Engineer: An arginine stands on a helix of the target, among other positive side chains and beside a short loop. The protein is the SpoVG family septation protein from Pygmaiobacter massiliensis, and the binder is an antibody Fv.

The target sequence is: MNFKVLEFQRLNTKGTCKALATVQFEGCLLVEGIKLLKLPSGYRLSMPTRKAADCYHEIVKITAPEVSKSLRRTLIEEYEEKGEHHAARPI

The starting design is: VH: EVQLVQSGAEVKKPGESLKISCKASGYTFTDYYIGWVRQMPGKGLEWMGIIDPEDSNTRYSPSFQGQVTISADKSISTAYLQWSSLKASDTAMYYCARFDPKAIALDYWGQGTLVTVSS VL: DIQMTQSPSSLSASVGDRVTITCQASQDVYDFLNWYQQKPGKAPKLLIYDADDLQTGVPSRFSGSGSGTDFTLTISSLQPEDIATYYCQQTESDDNFTFGQGTKVEIK

Computed backbone of the complex, before any changes:
């Protein structure tokens, strides 16, 4: 499955959410609000959610692990490039 | 070259406290996490927990929550594992390892610290 | 907790043999699966991460495959220096990166 990152917004916060992305899949499906999280367990993706009753449900799910892995790596590379070098590192 | 050098072997009695160390070199310490892994004699590897040295954010395996303390001193690139009161069942080899948050893997390991607790 | 079960627990093979070790997760871990090698008396060493990506410096005779719950480590041509215990590890969970029980590989 082919995808292209159309928008990427670095959040530059101390929270776990480091970036938001809009991704186009197969040239025909646009998914907004994909999050790059930096957790104690490493970098993870979070798909867009909707609140239903007492919980949040992901309304988009990537079921092909290779696509999910590739997207995660792509967003990490974007984040690391835009946050280049010393920007967020204290002395 | 990335190196993790652990403190030397320890022989202790039940009820004693202990703090072992893991000194990192060859990379920017705060760019990676440090994980701790236990290996009991003749047994497999057990995940203990992880720390981000930049802000000391720490996460423990449920089996080790409340049993050990993981900490780090980023000014000297050193991570620590400590017990307030050792048990004989704590006898094991303890490894620190560098965790790459991008690869989500333990890519470089210390040599291990053997802890022996006997009465 | 996600349980990781390796098969076999031990094996003996000849130099040059193709060796296959399997790892089964109790629930979907996607591609969050690592393989480690531990030679006798030594610290573990990362071989494979993200199920099938070879760590730098690891010989190309090692490969990983699988996704979801079923994973395989393959040594295409066993060498004498490959005597070790091999561990899989899942890193899908937030707080418990469980290892398999290990597979001991010996030379006949």

Analyst: That is Arg72. Binder residues carry HC or LC for heavy or light chain, numbered sequentially along each; unlabelled residues are the target's. All structures and binding effects here are computed, not measured.

Engineer: Would I regret ordering arginine in place of HC Lys102 with glutamine in place of LC Asp94?

Analyst: No, predicted binding improves, and this becomes the working design. Arginine keeps lysine's packing against Tyr43, Ile76 and Glu80 and the backbone hydrogen bond with Arg72, and adds a salt bridge to Glu80. LC residue 94 only grazes Ser41 either way. The bridge is the likelier cause, though neither mutation is tested alone.

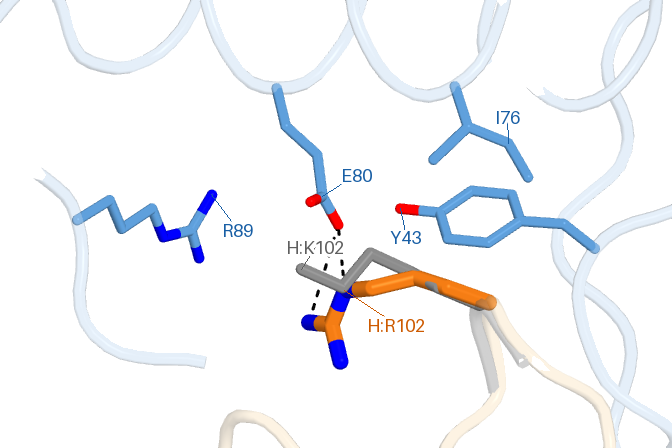
Arginine in place of HC Lys102 near Tyr43, Ile76 and Glu80, with the old side chain gray, the new orange and the target blue. The close-ups each come from a single predicted structure, whose polar contacts are dashed; some don't hold up in repeat predictions, and the text doesn't count them.

Engineer: Would threonine in place of HC Arg102 and methionine in place of LC Ser93 strengthen binding?

Analyst: No, it is predicted to weaken sharply, with no reliable pose. Threonine is short and uncharged, so it probably cannot replace arginine's packing and salt bridge. LC Ser93 only brushes Ser41 and Arg44, but its mutation may contribute.

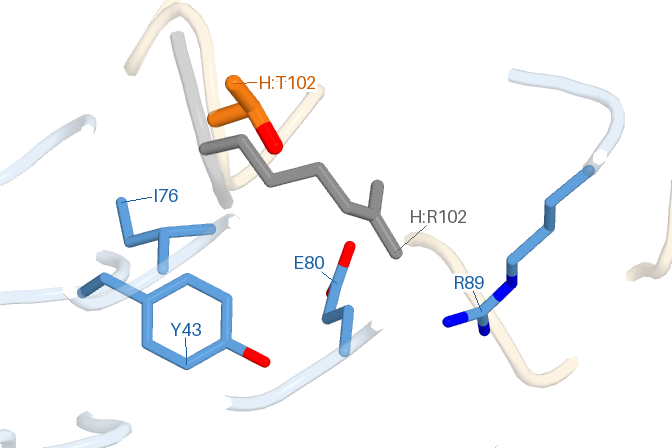
Threonine in place of HC Arg102, overlaid on the earlier pose near Tyr43, Ile76 and Glu80.

Engineer: Is glutamate in place of HC Tyr32, with aspartate in place of LC Ser93, an improvement?

Analyst: No, a large predicted step backward, leaving the placement uncertain. HC Tyr32 has no steady target contact and LC Ser93 very little, so the contacts do not explain it.

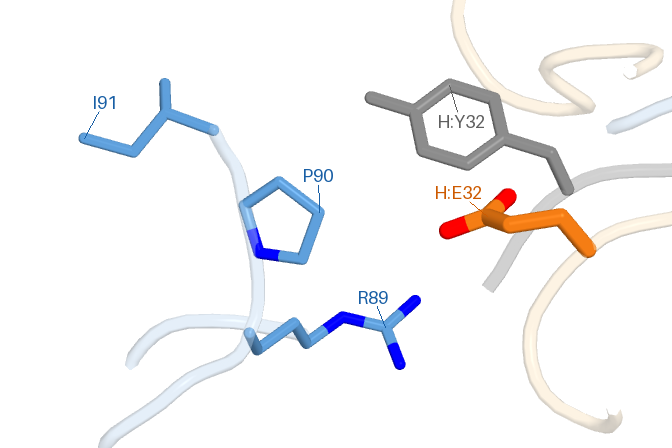
Glutamate in place of HC Tyr32, with Arg89, Pro90 and Ile91.

Engineer: Good or bad for binding: leucine in place of HC Ile104?

Analyst: Good, by prediction, and the working design takes it on. In this CDR-H3 position, isoleucine rests against Arg44, whereas leucine rests against Gly42 and Arg72. LC Phe32 also switches from Arg44 to Arg72. Leucine branches farther from the backbone, which may suit the space better.

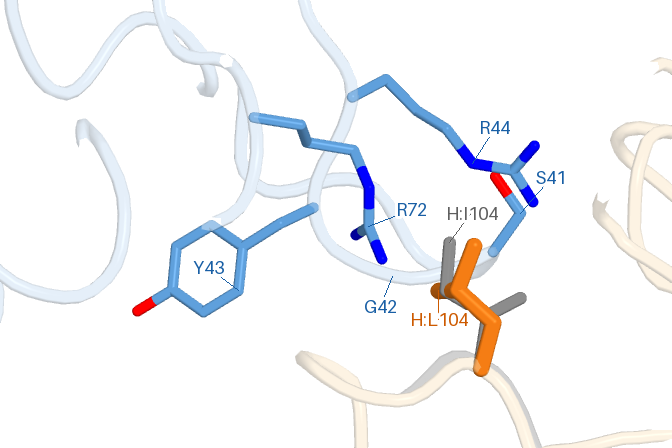
Leucine in place of HC Ile104, with Gly42, Arg44 and Arg72.

Engineer: What do tryptophan in place of HC Phe99 and lysine in place of HC Leu104 do to the interaction?

Analyst: They loosen it greatly in the model. Tryptophan still packs against Ser41 and gains a hydrogen bond to its backbone. Lysine bonds to the Tyr43 backbone but brings positive charge close to Arg44. Although LC Asp31 gains a salt bridge to Arg72, the backbone hydrogen bonds of HC Arg102 with Arg72 and LC Thr91 with Arg44 disappear. Repulsion is plausible, but either mutation could be responsible.

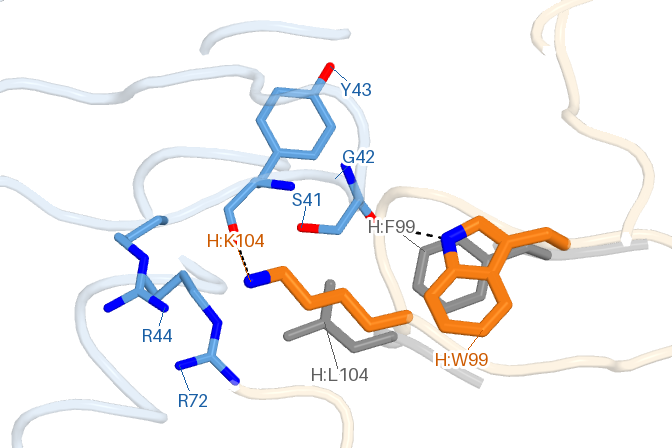
Lysine in place of HC Leu104 and tryptophan in place of HC Phe99, with Ser41, Tyr43 and Arg44.

Engineer: Does asparagine in place of HC Arg102 reduce the hold on the target?

Analyst: Yes, the predicted hold falls steeply, and no dependable pose emerges. This mutation comes alone, so it shows that the position matters. Asparagine is polar, but presumably lacks the length to lie along Tyr43 and Ile76, as well as the charge to pair with Glu80.

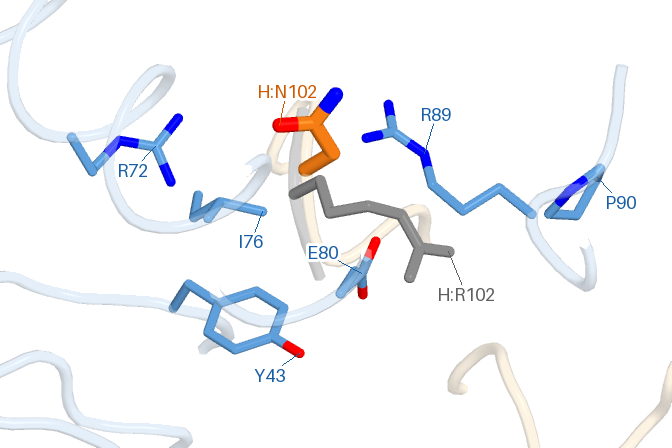
Asparagine in place of HC Arg102, overlaid on the earlier pose near Tyr43, Ile76 and Glu80.

Engineer: Would I regret ordering valine in place of HC Leu104?

Analyst: Probably; computed binding gets much worse. Valine only skims Ser41, Tyr43, Arg44 and Arg72, and LC Phe32 returns from Arg72 to Arg44. One carbon smaller and branched like isoleucine, it seems unable to fill leucine's space.

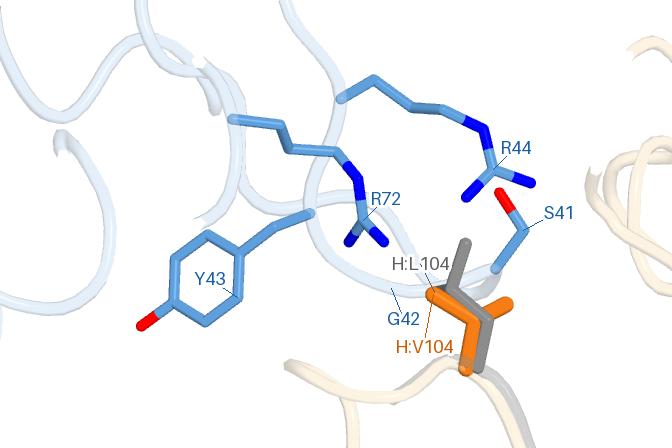
Valine in place of HC Leu104, with Gly42, Arg44 and Arg72.

Engineer: If the binder carried leucine in place of HC Arg102, would it bind more strongly?

Analyst: No, far more weakly by prediction, without a trustworthy pose. Leucine could in principle pack against Tyr43 and Ile76, but offers Glu80 no charge. Hydrophobicity alone appears insufficient here.

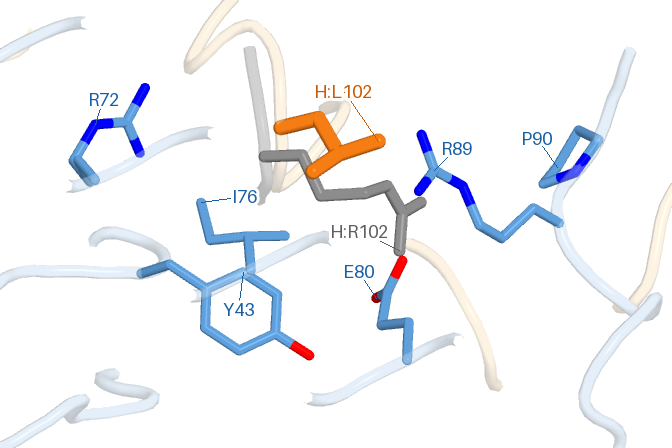
Leucine in place of HC Arg102, overlaid on the earlier pose near Tyr43, Ile76 and Glu80.

Engineer: Does threonine in place of LC Ser93 improve on the working design?

Analyst: No, it is a predicted step backward. Both residues make only glancing contact with Ser41 and Arg44, which leaves the loss unexplained. The added methyl might disturb CDR-L3, where neighboring backbone binds Arg44.

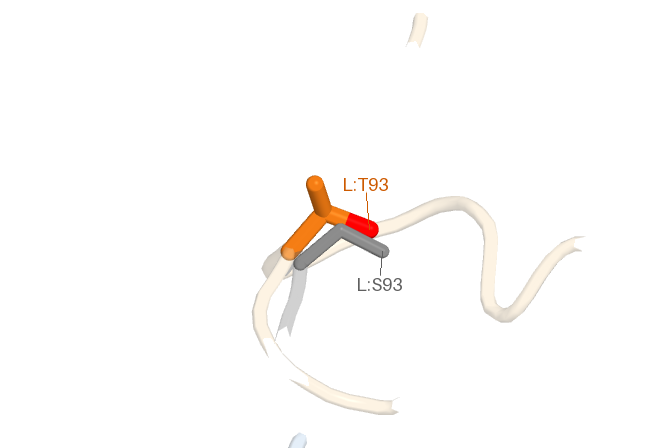
Threonine in place of LC Ser93, with no target residue close enough to draw.

Engineer: Is tyrosine in place of HC Pro101 good or bad for binding?

Analyst: Very bad in the prediction, which finds no convincing pose. Proline sits against Gly42 and makes a backbone-to-backbone hydrogen bond with Tyr43. A bulky, less constrained residue may spoil the loop shape behind that close approach.

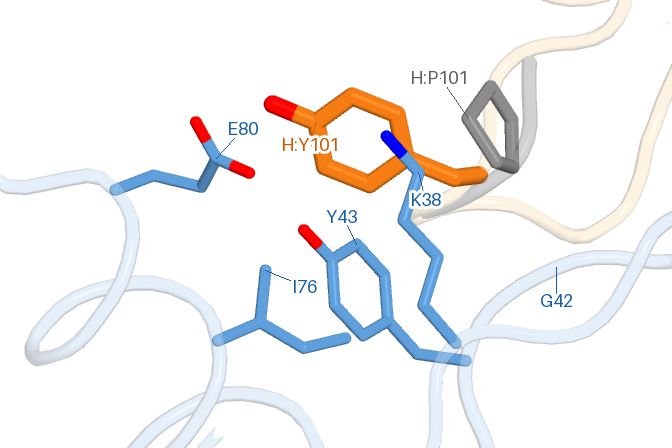
Tyrosine in place of HC Pro101, with Lys38, Gly42 and Tyr43.

Engineer: Say what tyrosine in place of HC Arg102 does to the interaction.

Analyst: It loosens the modelled interaction severely, and the pose is unresolved. Tyrosine has size and a hydrogen-bonding tip, so those seem no substitute for a flexible, positive side chain reaching Glu80.

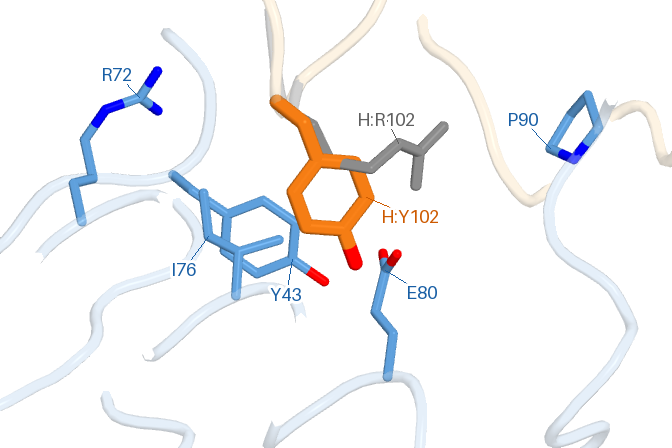
Tyrosine in place of HC Arg102, overlaid on the earlier pose near Tyr43, Ile76 and Glu80.

Engineer: Do tryptophan in place of HC Phe99 and asparagine in place of LC Asp52 reduce the hold?

Analyst: Yes, the predicted hold is reduced. In CDR-L2, asparagine trades a salt bridge with Lys69 for hydrogen bonds to Glu66 and Lys69. Tryptophan again bonds to the Ser41 backbone, but HC Tyr33 loses its hydrogen bond to the Leu39 backbone and its packing against Pro40. Lost charge pairing or crowding at the loop could each explain it.

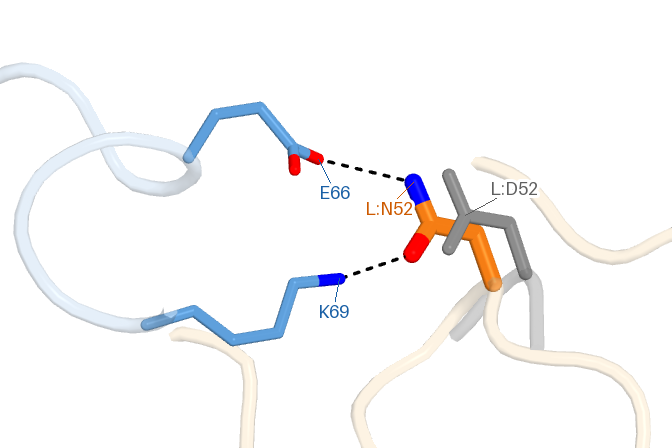
Asparagine in place of LC Asp52, with Glu66 and Lys69.

Engineer: Is phenylalanine in place of HC Tyr32 something I'd regret ordering?

Analyst: Not really; predicted binding is about unchanged, and the working design keeps tyrosine. Neither ring touches the target steadily, so the hydroxyl looks dispensable.

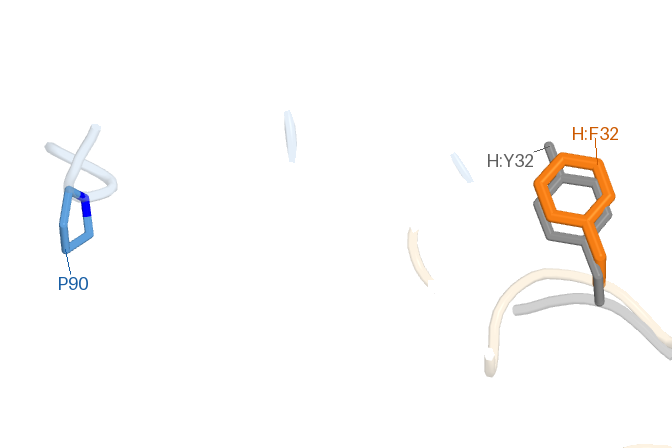
Phenylalanine in place of HC Tyr32, with Pro90.

Engineer: With serine in place of LC Asp31 and tyrosine in place of LC Glu92, would binding get stronger?

Analyst: Yes, it is predicted to, and both are carried forward. Serine has less contact with Lys69 than aspartate had, while tyrosine keeps the backbone hydrogen bond with Arg44. These contacts do not explain the gain or say which mutation supplies it. Neither acid had a salt bridge in the working design, which may make them expendable.

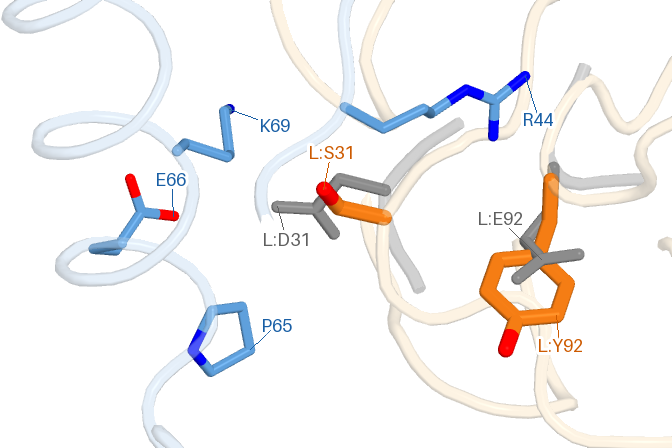
Serine in place of LC Asp31 and tyrosine in place of LC Glu92, with Arg44 and Lys69.

Engineer: Is valine in place of HC Pro101, with phenylalanine in place of HC Arg102, a step forward?

Analyst: No, a long step backward by prediction, with no credible pose. The pair removes both the proline that bonds with Tyr43 and the charge facing Glu80. Their shares cannot be separated, but the result agrees with the single mutations at both positions.

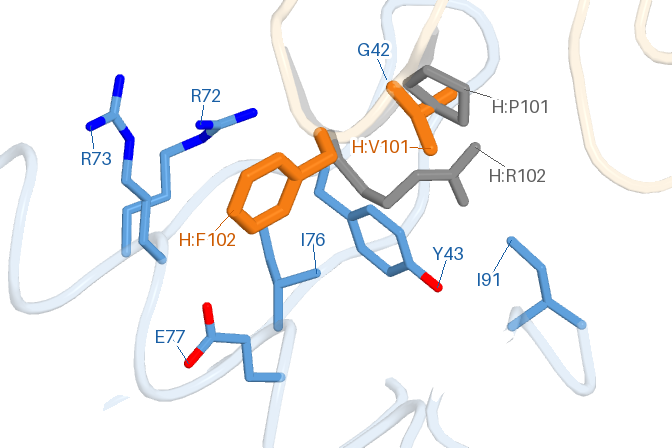
Valine in place of HC Pro101 and phenylalanine in place of HC Arg102, overlaid on the earlier pose near Gly42, Tyr43 and Ile76.

Engineer: Good or bad: serine in place of HC Asp31?

Analyst: Neither, as computed, so aspartate stays. It lies against Arg89, whereas serine just brushes Ala87. That contact near the end of the target chain apparently adds little.

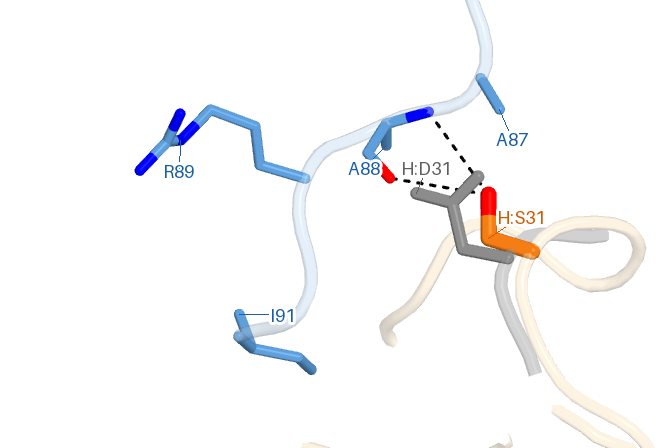
Serine in place of HC Asp31, with Ala87 and Arg89.

Engineer: What does methionine in place of LC Tyr30 do to the interaction?

Analyst: It tightens the predicted interaction and joins the working design. Tyrosine in this CDR-L1 position has no steady target contact, and methionine only just reaches Ser68. So faint a touch does not account for the gain.

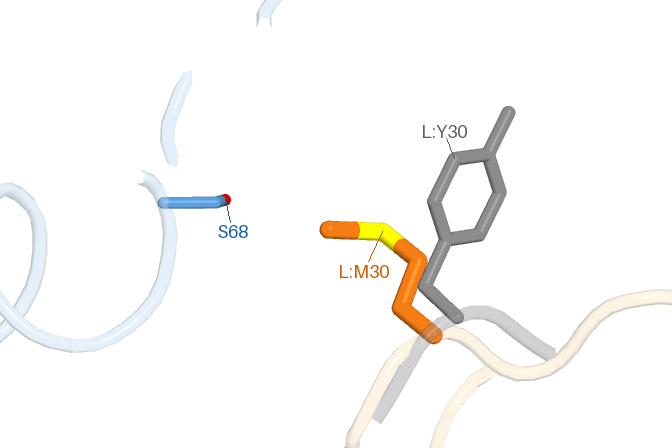
Methionine in place of LC Tyr30, with Ser68.

Engineer: Does tryptophan in place of LC Phe97 reduce the hold?

Analyst: Yes, the modelled hold is reduced, so phenylalanine stays. Both rings pack against Ser41, and the contacts show no cause. The larger ring may fit less comfortably beside the target's loop.

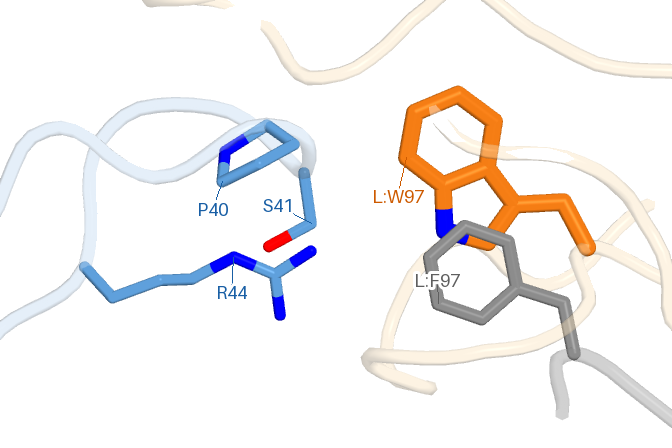
Tryptophan in place of LC Phe97, with Pro40, Ser41 and Arg44.

Engineer: Which design comes out best overall?

Analyst: The one carrying HC Arg102 and Leu104 with LC Met30, Ser31, Tyr92 and Gln94. It is predicted to bind far better than the start, with a confidently modelled interface.

Its sequence is: VH: EVQLVQSGAEVKKPGESLKISCKASGYTFTDYYIGWVRQMPGKGLEWMGIIDPEDSNTRYSPSFQGQVTISADKSISTAYLQWSSLKASDTAMYYCARFDPRALALDYWGQGTLVTVSS VL: DIQMTQSPSSLSASVGDRVTITCQASQDVMSFLNWYQQKPGKAPKLLIYDADDLQTGVPSRFSGSGSGTDFTLTISSLQPEDIATYYCQQTYSQDNFTFGQGTKVEIK

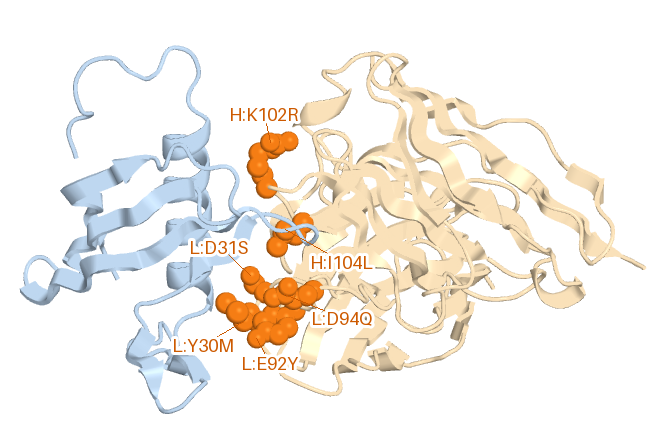
The final complex, with the target pale blue, the binder pale orange and the side chains that differ from the start as orange spheres.

Engineer: What does this target want from a binder?

Analyst: The predictions favor a closely fitted CDR-H3: proline at HC 101 against Gly42 and Tyr43, a long positive side chain at HC 102, apparently best arginine, across Tyr43 and Ile76 to Glu80, and leucine at HC 104 against Gly42 and Arg72. LC Phe32 also packs against Arg72.

Around that core, the modelled interface uses LC Asp50, Asp52 and Asp53 to pair with Lys69 and Arg73, and the backbone of LC 91 and 92 to bind Arg44. HC Tyr33 covers Lys38 through Pro40, while HC Phe99 and LC Phe97 meet Ser41.

The predictions argue against uncharged residues at HC 102, replacing HC Pro101 or LC Ser93, shrinking HC 104, and enlarging LC Phe97. Lysine at HC 104, tryptophan at HC 99 and asparagine at LC 52 are suspect too, though seen only in combinations. Acids seem worth keeping where they form salt bridges, but the target's positive face does not appear to reward negative charge everywhere.